Researcher: The target is an ECF sigma factor: MAALCKSGYTMDTQHKAIRALLSSMAPTRAEEAVRRVGLPSDEETAVLAVDVHGRSCLQVAEQLYVSVDTVKRLRRSAYQKLQDEIYTTR

The starting binder is a nanobody, numbered sequentially along its chain: QLQLVESGGGLVQAGGSMRLSCAASGSISNSPMGWHRQAPGKQRELVAAIIGGRIYYDDSVKGRFTISRDNTKNTVYLQMNSLKVEDTAVYYCARLEADDDSPYKYWGQGTQVTVSS

Co-folded model of the target and the binder:
Amino acid sequence: MAALCKSGYTMDTQHKAIRALLSSMAPTRAEEAVRRVGLPSDEETAVLAVDVHGRSCLQVAEQLYVSVDTVKRLRRSAYQKLQDEIYTTR
Amino acid sequence: QLQLVESGGGLVQAGGSMRLSCAASGSISNSPMGWHRQAPGKQRELVAAIIGGRIYYDDSVKGRFTISRDNTKNTVYLQMNSLKVEDTAVYYCARLEADDDSPYKYWGQGTQVTVSS
């Protein structure tokens, strides 16, 4: 599925939580939540493709003409920004 | 394997309140947990989630529903206030998996909530 994006190492607990939330929301709701944050377009594209729509990092890397590592970095950067915006309460 | 059992559903008049419970067969203390609902003919949708002390609510229930967790009882609750007819659905508790290799979440059998006007 998206196994190529799976971290074989520790992913920050906060980043795991963001991923769990985005993948559990209805896709339309997840897209709205992500777009509301106002991410840089490359970060938004990466998160929506991988975490909302379930594409692999390799598929997205090919689409964007970047490395898989770049897709992973874009997603990590997006997660930091999402961390502060996506929850209803703290 | 983790088993989840929902309870507390039933018939309630619009404007009323109801509390759902989700009992887990094992520890959920560090697990992201969610309540989903599925109305007839619609897809199952996340309503609320509790994740490491943080909480998410869908906009349709914000301010009316409260998710909470009692780790000593391995139980997640959904307090539903100011219920509306559109809240009518089967409500499911789930552990929210972040594993890309697992396309399935752990689900209970669900509990029916019916809101009459």
């Amino acid at each position: 599925m998206a196994a190529l994006c799976k971290s074989g190492y520790t992913m920050d607990t906060q980043h795991k939580a963001i991923r769990a939330l985005l993948s559990s929301m209805a896709p339309t709701r997840a897209e709205e939540a992500v777009r509301r944050v106002g991410l840089p377009s490359d970060e938004e594209t990466a998160v929506l493709a991988v975490d909302v729509h379930g594409r692999s990092c390799l598929q997205v890397a090919e689409q964007l003409y970047v490395s898989v590592d770049t897709v992973k970095r874009l997603r990590r950067s997006a997660y930091q920004k999402l961390q502060d915006e996506i929850y209803t309460t703290r | 394997q983790l088993q989840l059992v929902e309870s507390g559903g039933g018939l309630v008049q619009a404007g009323g309140s109801m509390r759902l419970s989700c009992a887990a067969s094992g520890s959920i203390s560090n697990s992201p947990m969610g309540w989903h609902r599925q109305a007839p003919g619609k897809q199952r949708e996340l309503v609320a989630a509790i994740i490491g002390g943080r909480i998410y609510y869908d906009d349709s229930v914000k301010g009316r529903f409260t998710i909470s967790r009692d780790n000593t009882k391995n139980t997640v609750y959904l307090q539903m206030n100011s219920l509306k007819v559109e809240d009518t659905a089967v409500y499911y508790c789930a552990r929210l998996e972040a594993d890309d290799d697992s396309p399935y979440k752990y689900w209970g059998q669900g509990t029916q909530v019916t809101v009459s006007s």

How does it sit?

Modeller: Mostly through CDR2. Binder I51 rests against target A17 and Y87, and Y56 against target L21 and M25, while the backbone of I55 and Y57 hydrogen-bonds to the target's tail around T88. Framework L46 and K62 add contacts. These structures, and every gain or loss in binding, are computed rather than measured.

Researcher: Call the best design so far the parent. The first trial makes R54L in CDR2, where arginine touches target Q83 and Y87, and L96M in CDR3, where leucine grazes target A20 and S24. Does the pair improve binding, or is it a liability?

Modeller: It's a predicted liability, so the parent stays. No reliable pose emerges to show which substitution is responsible.

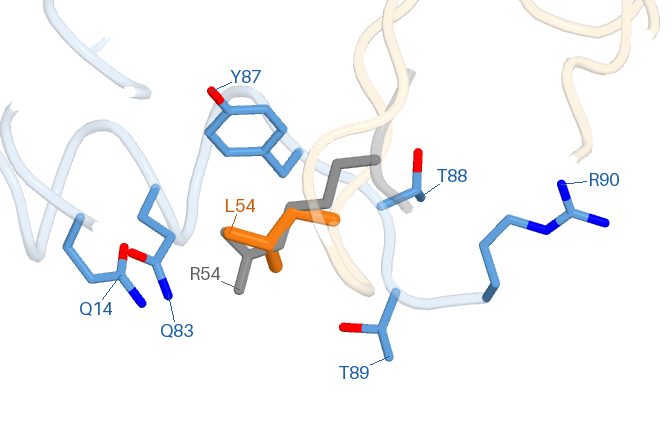
R54L near target Q83 and Y87, with the old side chain gray, the new one orange and target residues blue. Only one of the repeated predictions is pictured each time, with dashes for its possible hydrogen bonds; the description keeps to bonds found in a majority of the models.

Researcher: Next come I55P and D101Y. I55 pairs its backbone with target T88 and T89; D101 in CDR3 has no lasting contact. Which binds more tightly, variant or parent?

Modeller: The parent, by prediction. The variant's placement is uncertain, but proline lacks an amide hydrogen and could disrupt backbone pairing.

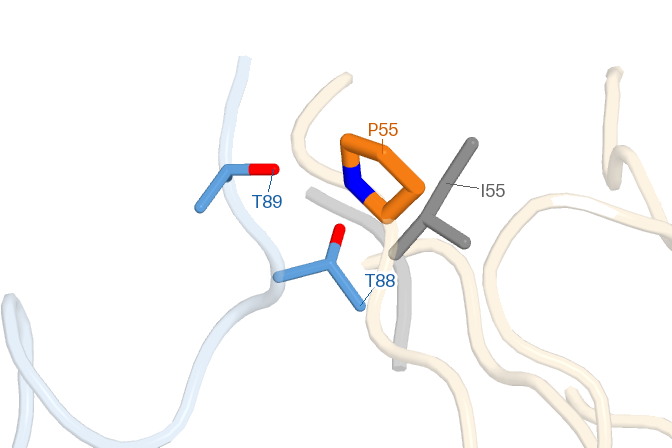
I55P beside target T88 and T89.

Researcher: Binder Y57 lies against target T88, and D58 forms a salt bridge with target R29. Is Y57R with D58S an improvement or a regression?

Modeller: A computed regression, with no dependable pose. Removing an acid and adding a base may be unfavorable near target R29.

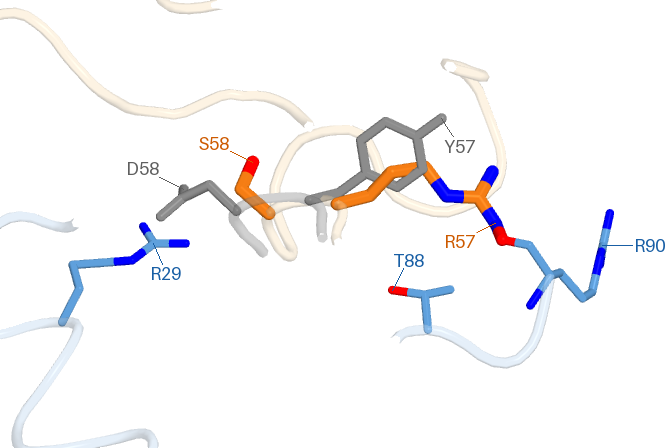
Y57R and D58S with target R29, T88 and R90.

Researcher: What would you expect from I51V, at the contact with target A17 and Y87, plus S102G, at a CDR3 position without a steady partner?

Modeller: Expect stronger binding; both substitutions carry forward. Valine keeps the same contacts, and binder L46 gains a backbone hydrogen bond with target S24. The smaller side chain may let the binder settle closer, though glycine could also help by freeing CDR3.

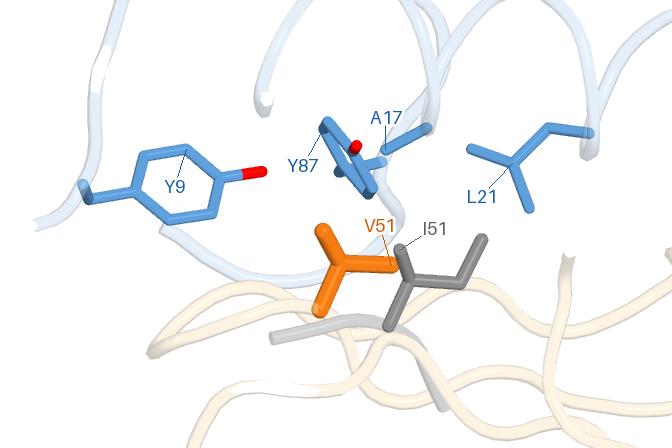
I51V among target A17, L21 and Y87.

Researcher: Binder R54 now touches target Y87 and hydrogen-bonds to the backbone of target Q83; K105 in CDR3 has no stable contact. Does R54L with K105D hold on more tightly?

Modeller: Seemingly not; its predicted grip loosens greatly, and its pose is unresolved. Leucine's side chain cannot make that hydrogen bond, but the charge reversal may matter too.

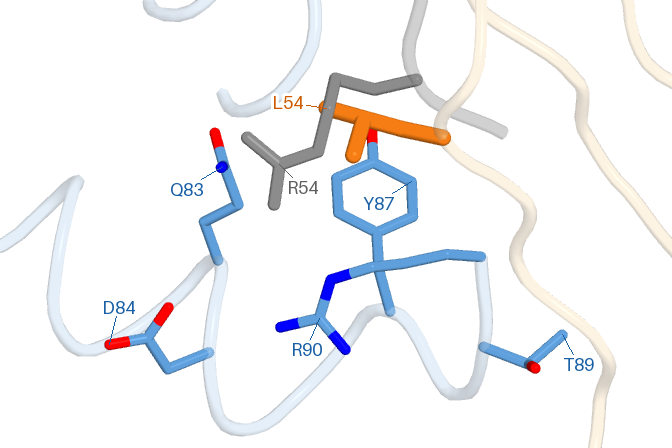
R54L near target Q83, D84 and Y87.

Researcher: In CDR3, A98 touches target R19, while G102 has no regular partner. Do A98E and G102Y help or hurt?

Modeller: They improve predicted binding and join the parent. E98 lies against target K16 and R19, forming a salt bridge with the latter. Y102 finds no steady contact, so charge pairing is the likelier explanation, although neither substitution is tested alone.

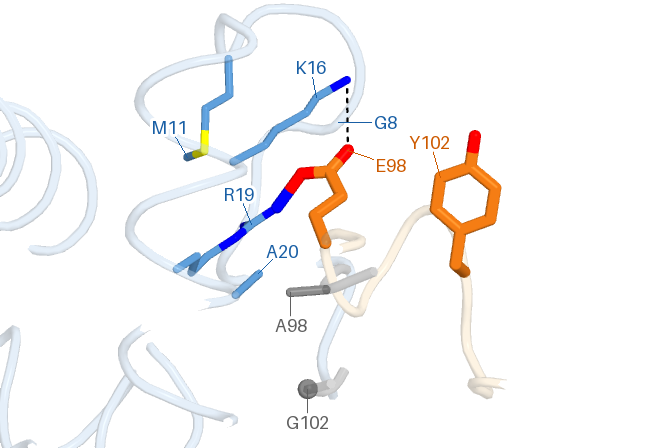
A98E and G102Y with target K16, R19 and A20.

Researcher: Here binder R54 rests on target Y87 and R90, and D99 in CDR3 touches nothing consistently. Compare R54N plus D99W with the parent: which binds more tightly?

Modeller: The parent, by a wide computed margin. N54 keeps both contacts and hydrogen-bonds to target R90, while W99 stays unengaged. However, binder L46 and I55 each lose a hydrogen bond, which may outweigh gains such as a salt bridge from binder D59 to target R36.

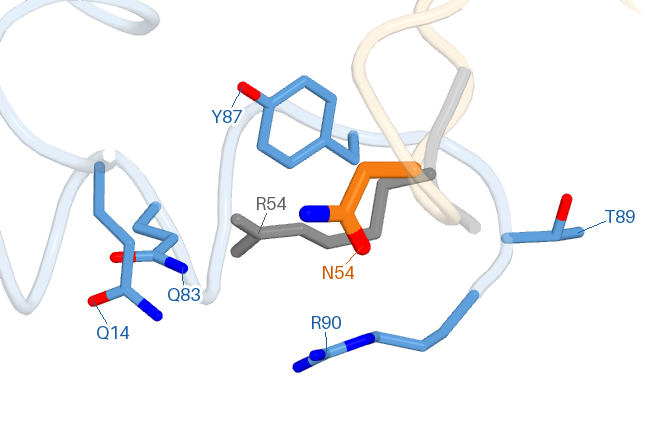
R54N beside target Y87 and R90.

Researcher: R54G and I55T alter that same arginine and its neighbor, which pairs with target T88 and T89. Improvement or regression?

Modeller: A large predicted regression, without a trustworthy pose. Glycine removes the side chain and adds flexibility, while threonine adds polarity; together they might unsettle the paired segment.

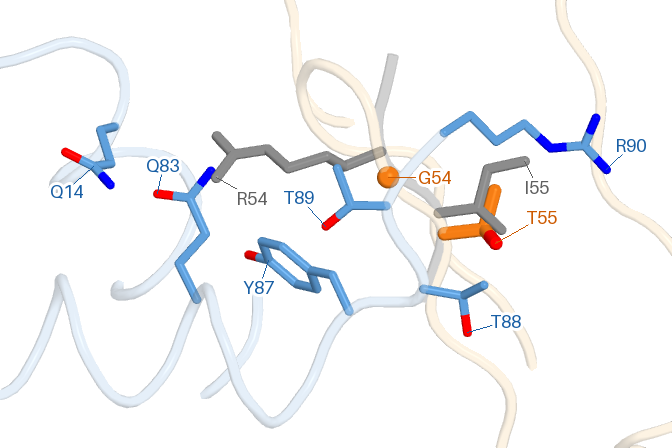
R54G and I55T near target Y87, T88, T89 and R90.

Researcher: Binder Y56 covers target L21 and M25, and Y57 leans on target T88. What would you expect from Y56F with Y57D?

Modeller: Expect much weaker binding. F56 keeps its contacts and adds target I86 and Y87. D57 hydrogen-bonds to target T88 but no longer packs against it, and binder I55 loses its backbone pairing with target T89. A poorer hold on the tail may be the cause.

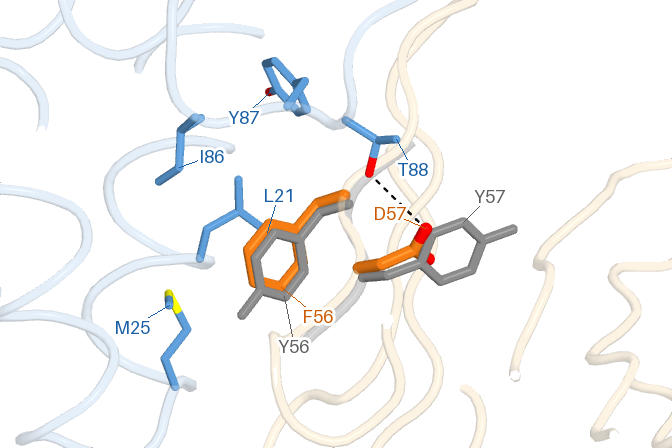
Y56F and Y57D with target L21, M25, I86, Y87 and T88.

Researcher: R54Y replaces the arginine against target Y87 and R90, and D101E lengthens an unengaged CDR3 acid. Does this variant hold on more tightly?

Modeller: Seemingly not; its modelled grip is far looser. With no settled pose, contacts cannot explain why.

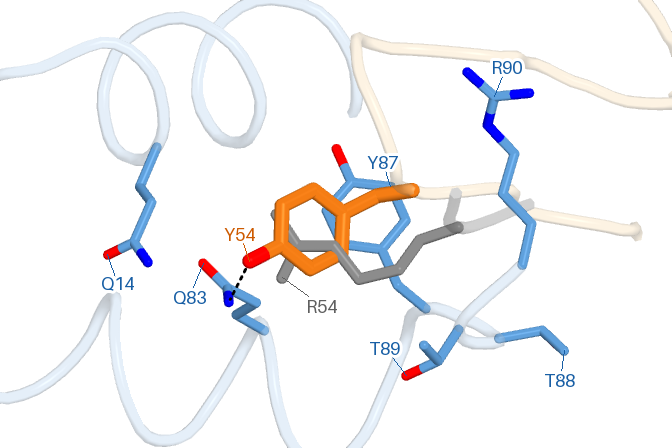
R54Y near target Q83, Y87 and R90.

Researcher: Y57P alone changes a residue that meets target T88 through both packing and a backbone hydrogen bond. Is it a benefit or a liability?

Modeller: A severe predicted liability. The pose is uncertain, but proline removes both the aromatic ring and the amide hydrogen, and its rigidity probably suits this segment poorly.

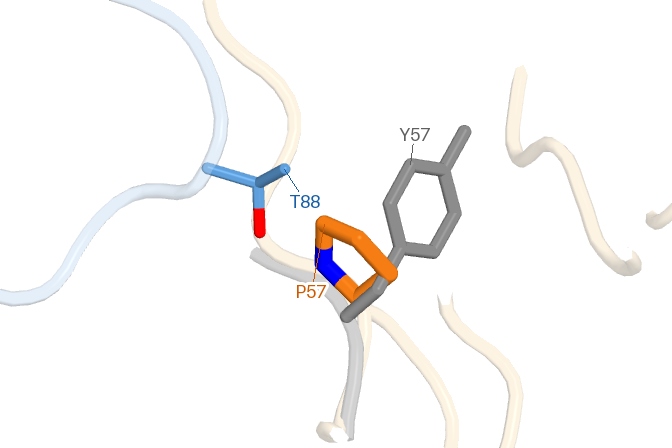
Y57P near target T88, with the variant laid onto the parent's pose.

Researcher: Now take I55L, at the pairing with target T88 and T89, and D100Y in CDR3. D100 touches target A2 and K6 and forms a salt bridge with target R19. Which binds more tightly, variant or parent?

Modeller: The parent is predicted to. L55 pairs only with target T88, while Y100 lies against target R19, D51 and G54 without the salt bridge. The new packing may not repay those polar losses.

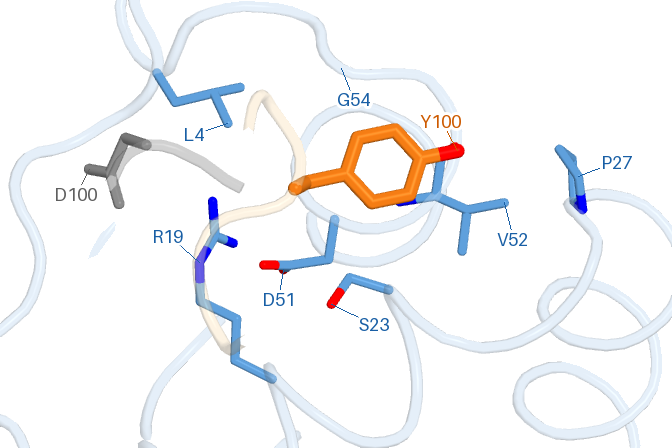
D100Y near target R19, D51 and G54, with the old binder laid onto the new pose.

Researcher: P32 in CDR1 only brushes target A17. Is P32L an improvement or a regression?

Modeller: A predicted improvement, and it becomes the parent. Leucine reaches target A20 and L21, plausibly covering nonpolar helix surface that proline misses. The pose shifts: framework H36 hydrogen-bonds to the backbone of target S24 as L46 loses its bond there, and framework D59 forms a salt bridge with target R36.

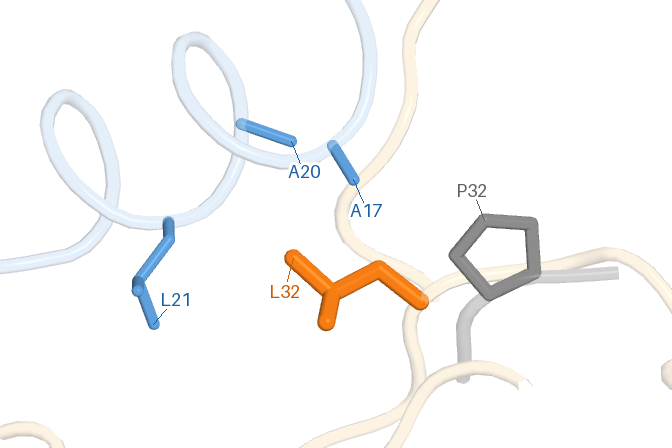
P32L beside target A17, A20 and L21.

Researcher: Binder I55 now pairs with target T88 alone, and Y56 still covers target L21 and M25. What would you expect from I55Y with Y56I?

Modeller: Expect far weaker binding. No clear pose emerges, but neighboring side chains in an extended segment point opposite ways, so the swap may take the ring away from its patch.

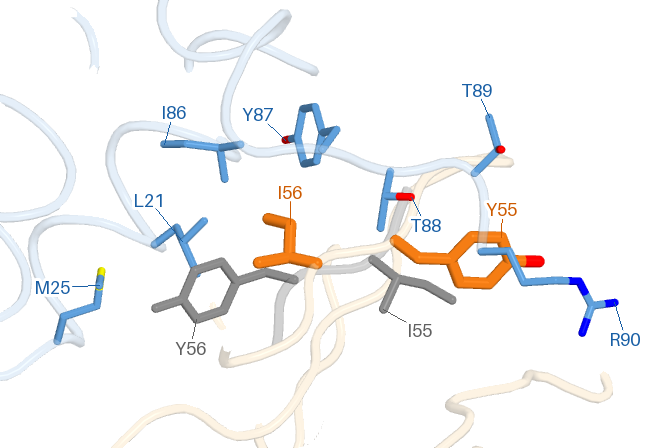
I55Y and Y56I with target L21, M25 and T88.

Researcher: Binder L96 now sits against target S24. Does the L96H variant hold on more tightly?

Modeller: Seemingly not; its computed grip loosens sharply. Histidine hydrogen-bonds to target S24 and touches A20, but the pose shifts. Binder L32 leaves target A20, and the bonds made by binder H36 and D59 disappear. One new polar contact apparently costs a better overall fit.

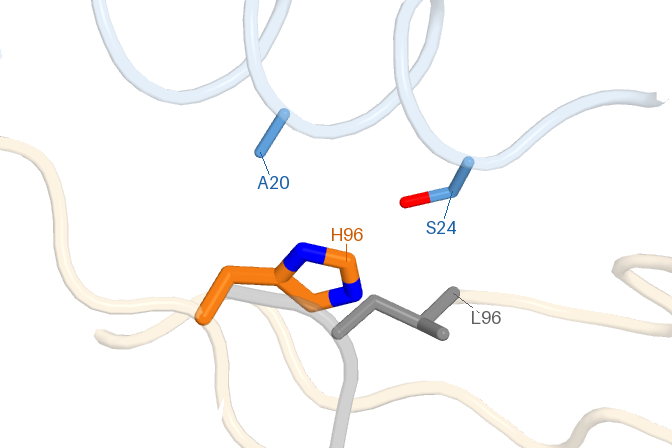
L96H beside target A20 and S24.

Researcher: Y56H changes the ring lying on target L21 and M25. Does it improve binding, or is it a liability?

Modeller: It's a major predicted liability. H56 keeps those contacts, adds target I86 and Y87, and hydrogen-bonds to the I86 backbone. Yet binder Y57 loses its hydrogen bond to target T88. A smaller, more polar ring may suit this greasy patch poorly.

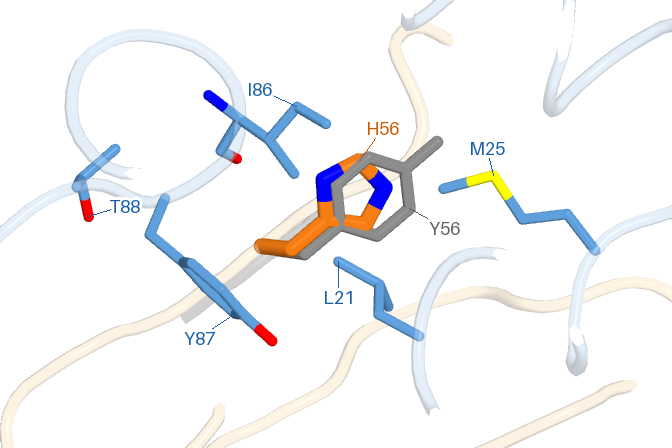
Y56H among target L21, M25, I86 and Y87.

Researcher: Y56L changes that same position, and V51M replaces the valine against target A17 and Y87. Does this pair or the parent bind more tightly?

Modeller: The parent, in the predictions. M51 trades target Y87 for T13, and L56 leaves target L21 and M25 for I86. Either loss of packing could account for it.

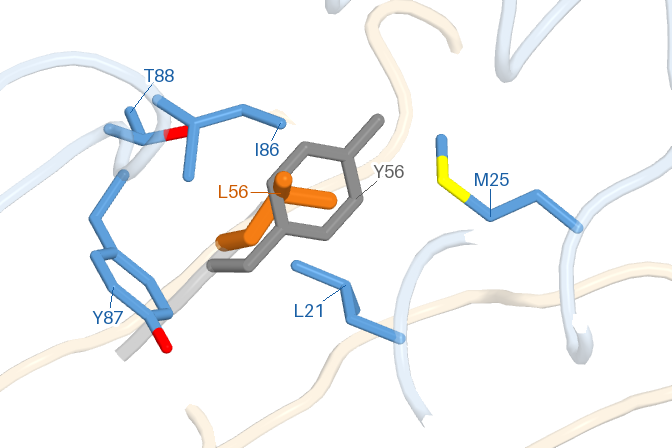
Y56L with target L21, M25 and I86.

Researcher: A49 in CDR2 skims target L21, and binder L96 rests on target S24. Is A49G with L96D an improvement or a regression?

Modeller: A steep computed regression, with no reliable placement. Burying an acid against the helix could be costly, and glycine may loosen the base of CDR2.

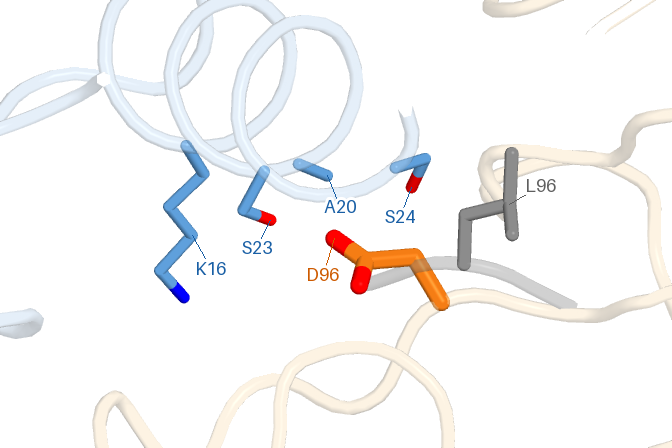
L96D near target A20, S23 and S24, with the variant laid onto the parent's pose.

Researcher: Which design is best overall?

Modeller: The one carrying P32L, I51V, A98E and S102Y, the last by way of glycine. Its predicted binding is far better than the start's, with moderate confidence in the interface: QLQLVESGGGLVQAGGSMRLSCAASGSISNSLMGWHRQAPGKQRELVAAIVGGRIYYDDSVKGRFTISRDNTKNTVYLQMNSLKVEDTAVYYCARLEEDDDYPYKYWGQGTQVTVSS

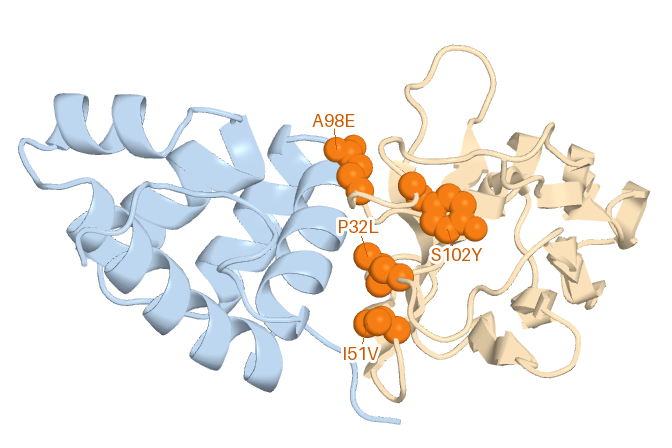
The final complex, with the target pale blue, the binder pale orange and side chains that differ from the start as orange spheres.

Researcher: What does this target want from a binder?

Modeller: The predictions favor nonpolar cover for the target's A17 to M25 stretch: leucine at binder position 32, a compact valine at 51, tyrosine at 56 and leucine at 96. They also favor keeping binder R54, I55 and Y57 along target Y87 and T88 with backbone hydrogen bonds intact, though the evidence for 51, 54 and 55 comes from paired substitutions.

Around that core, binder H36 and K105 supply hydrogen bonds, and D59 pairs with target R36. Glutamate at 98 may help, although its salt bridge is not among the final contacts. The predictions argue against proline in the paired CDR2 segment, histidine at 56 or 96, and adding a local hydrogen bond at the expense of the surrounding fit.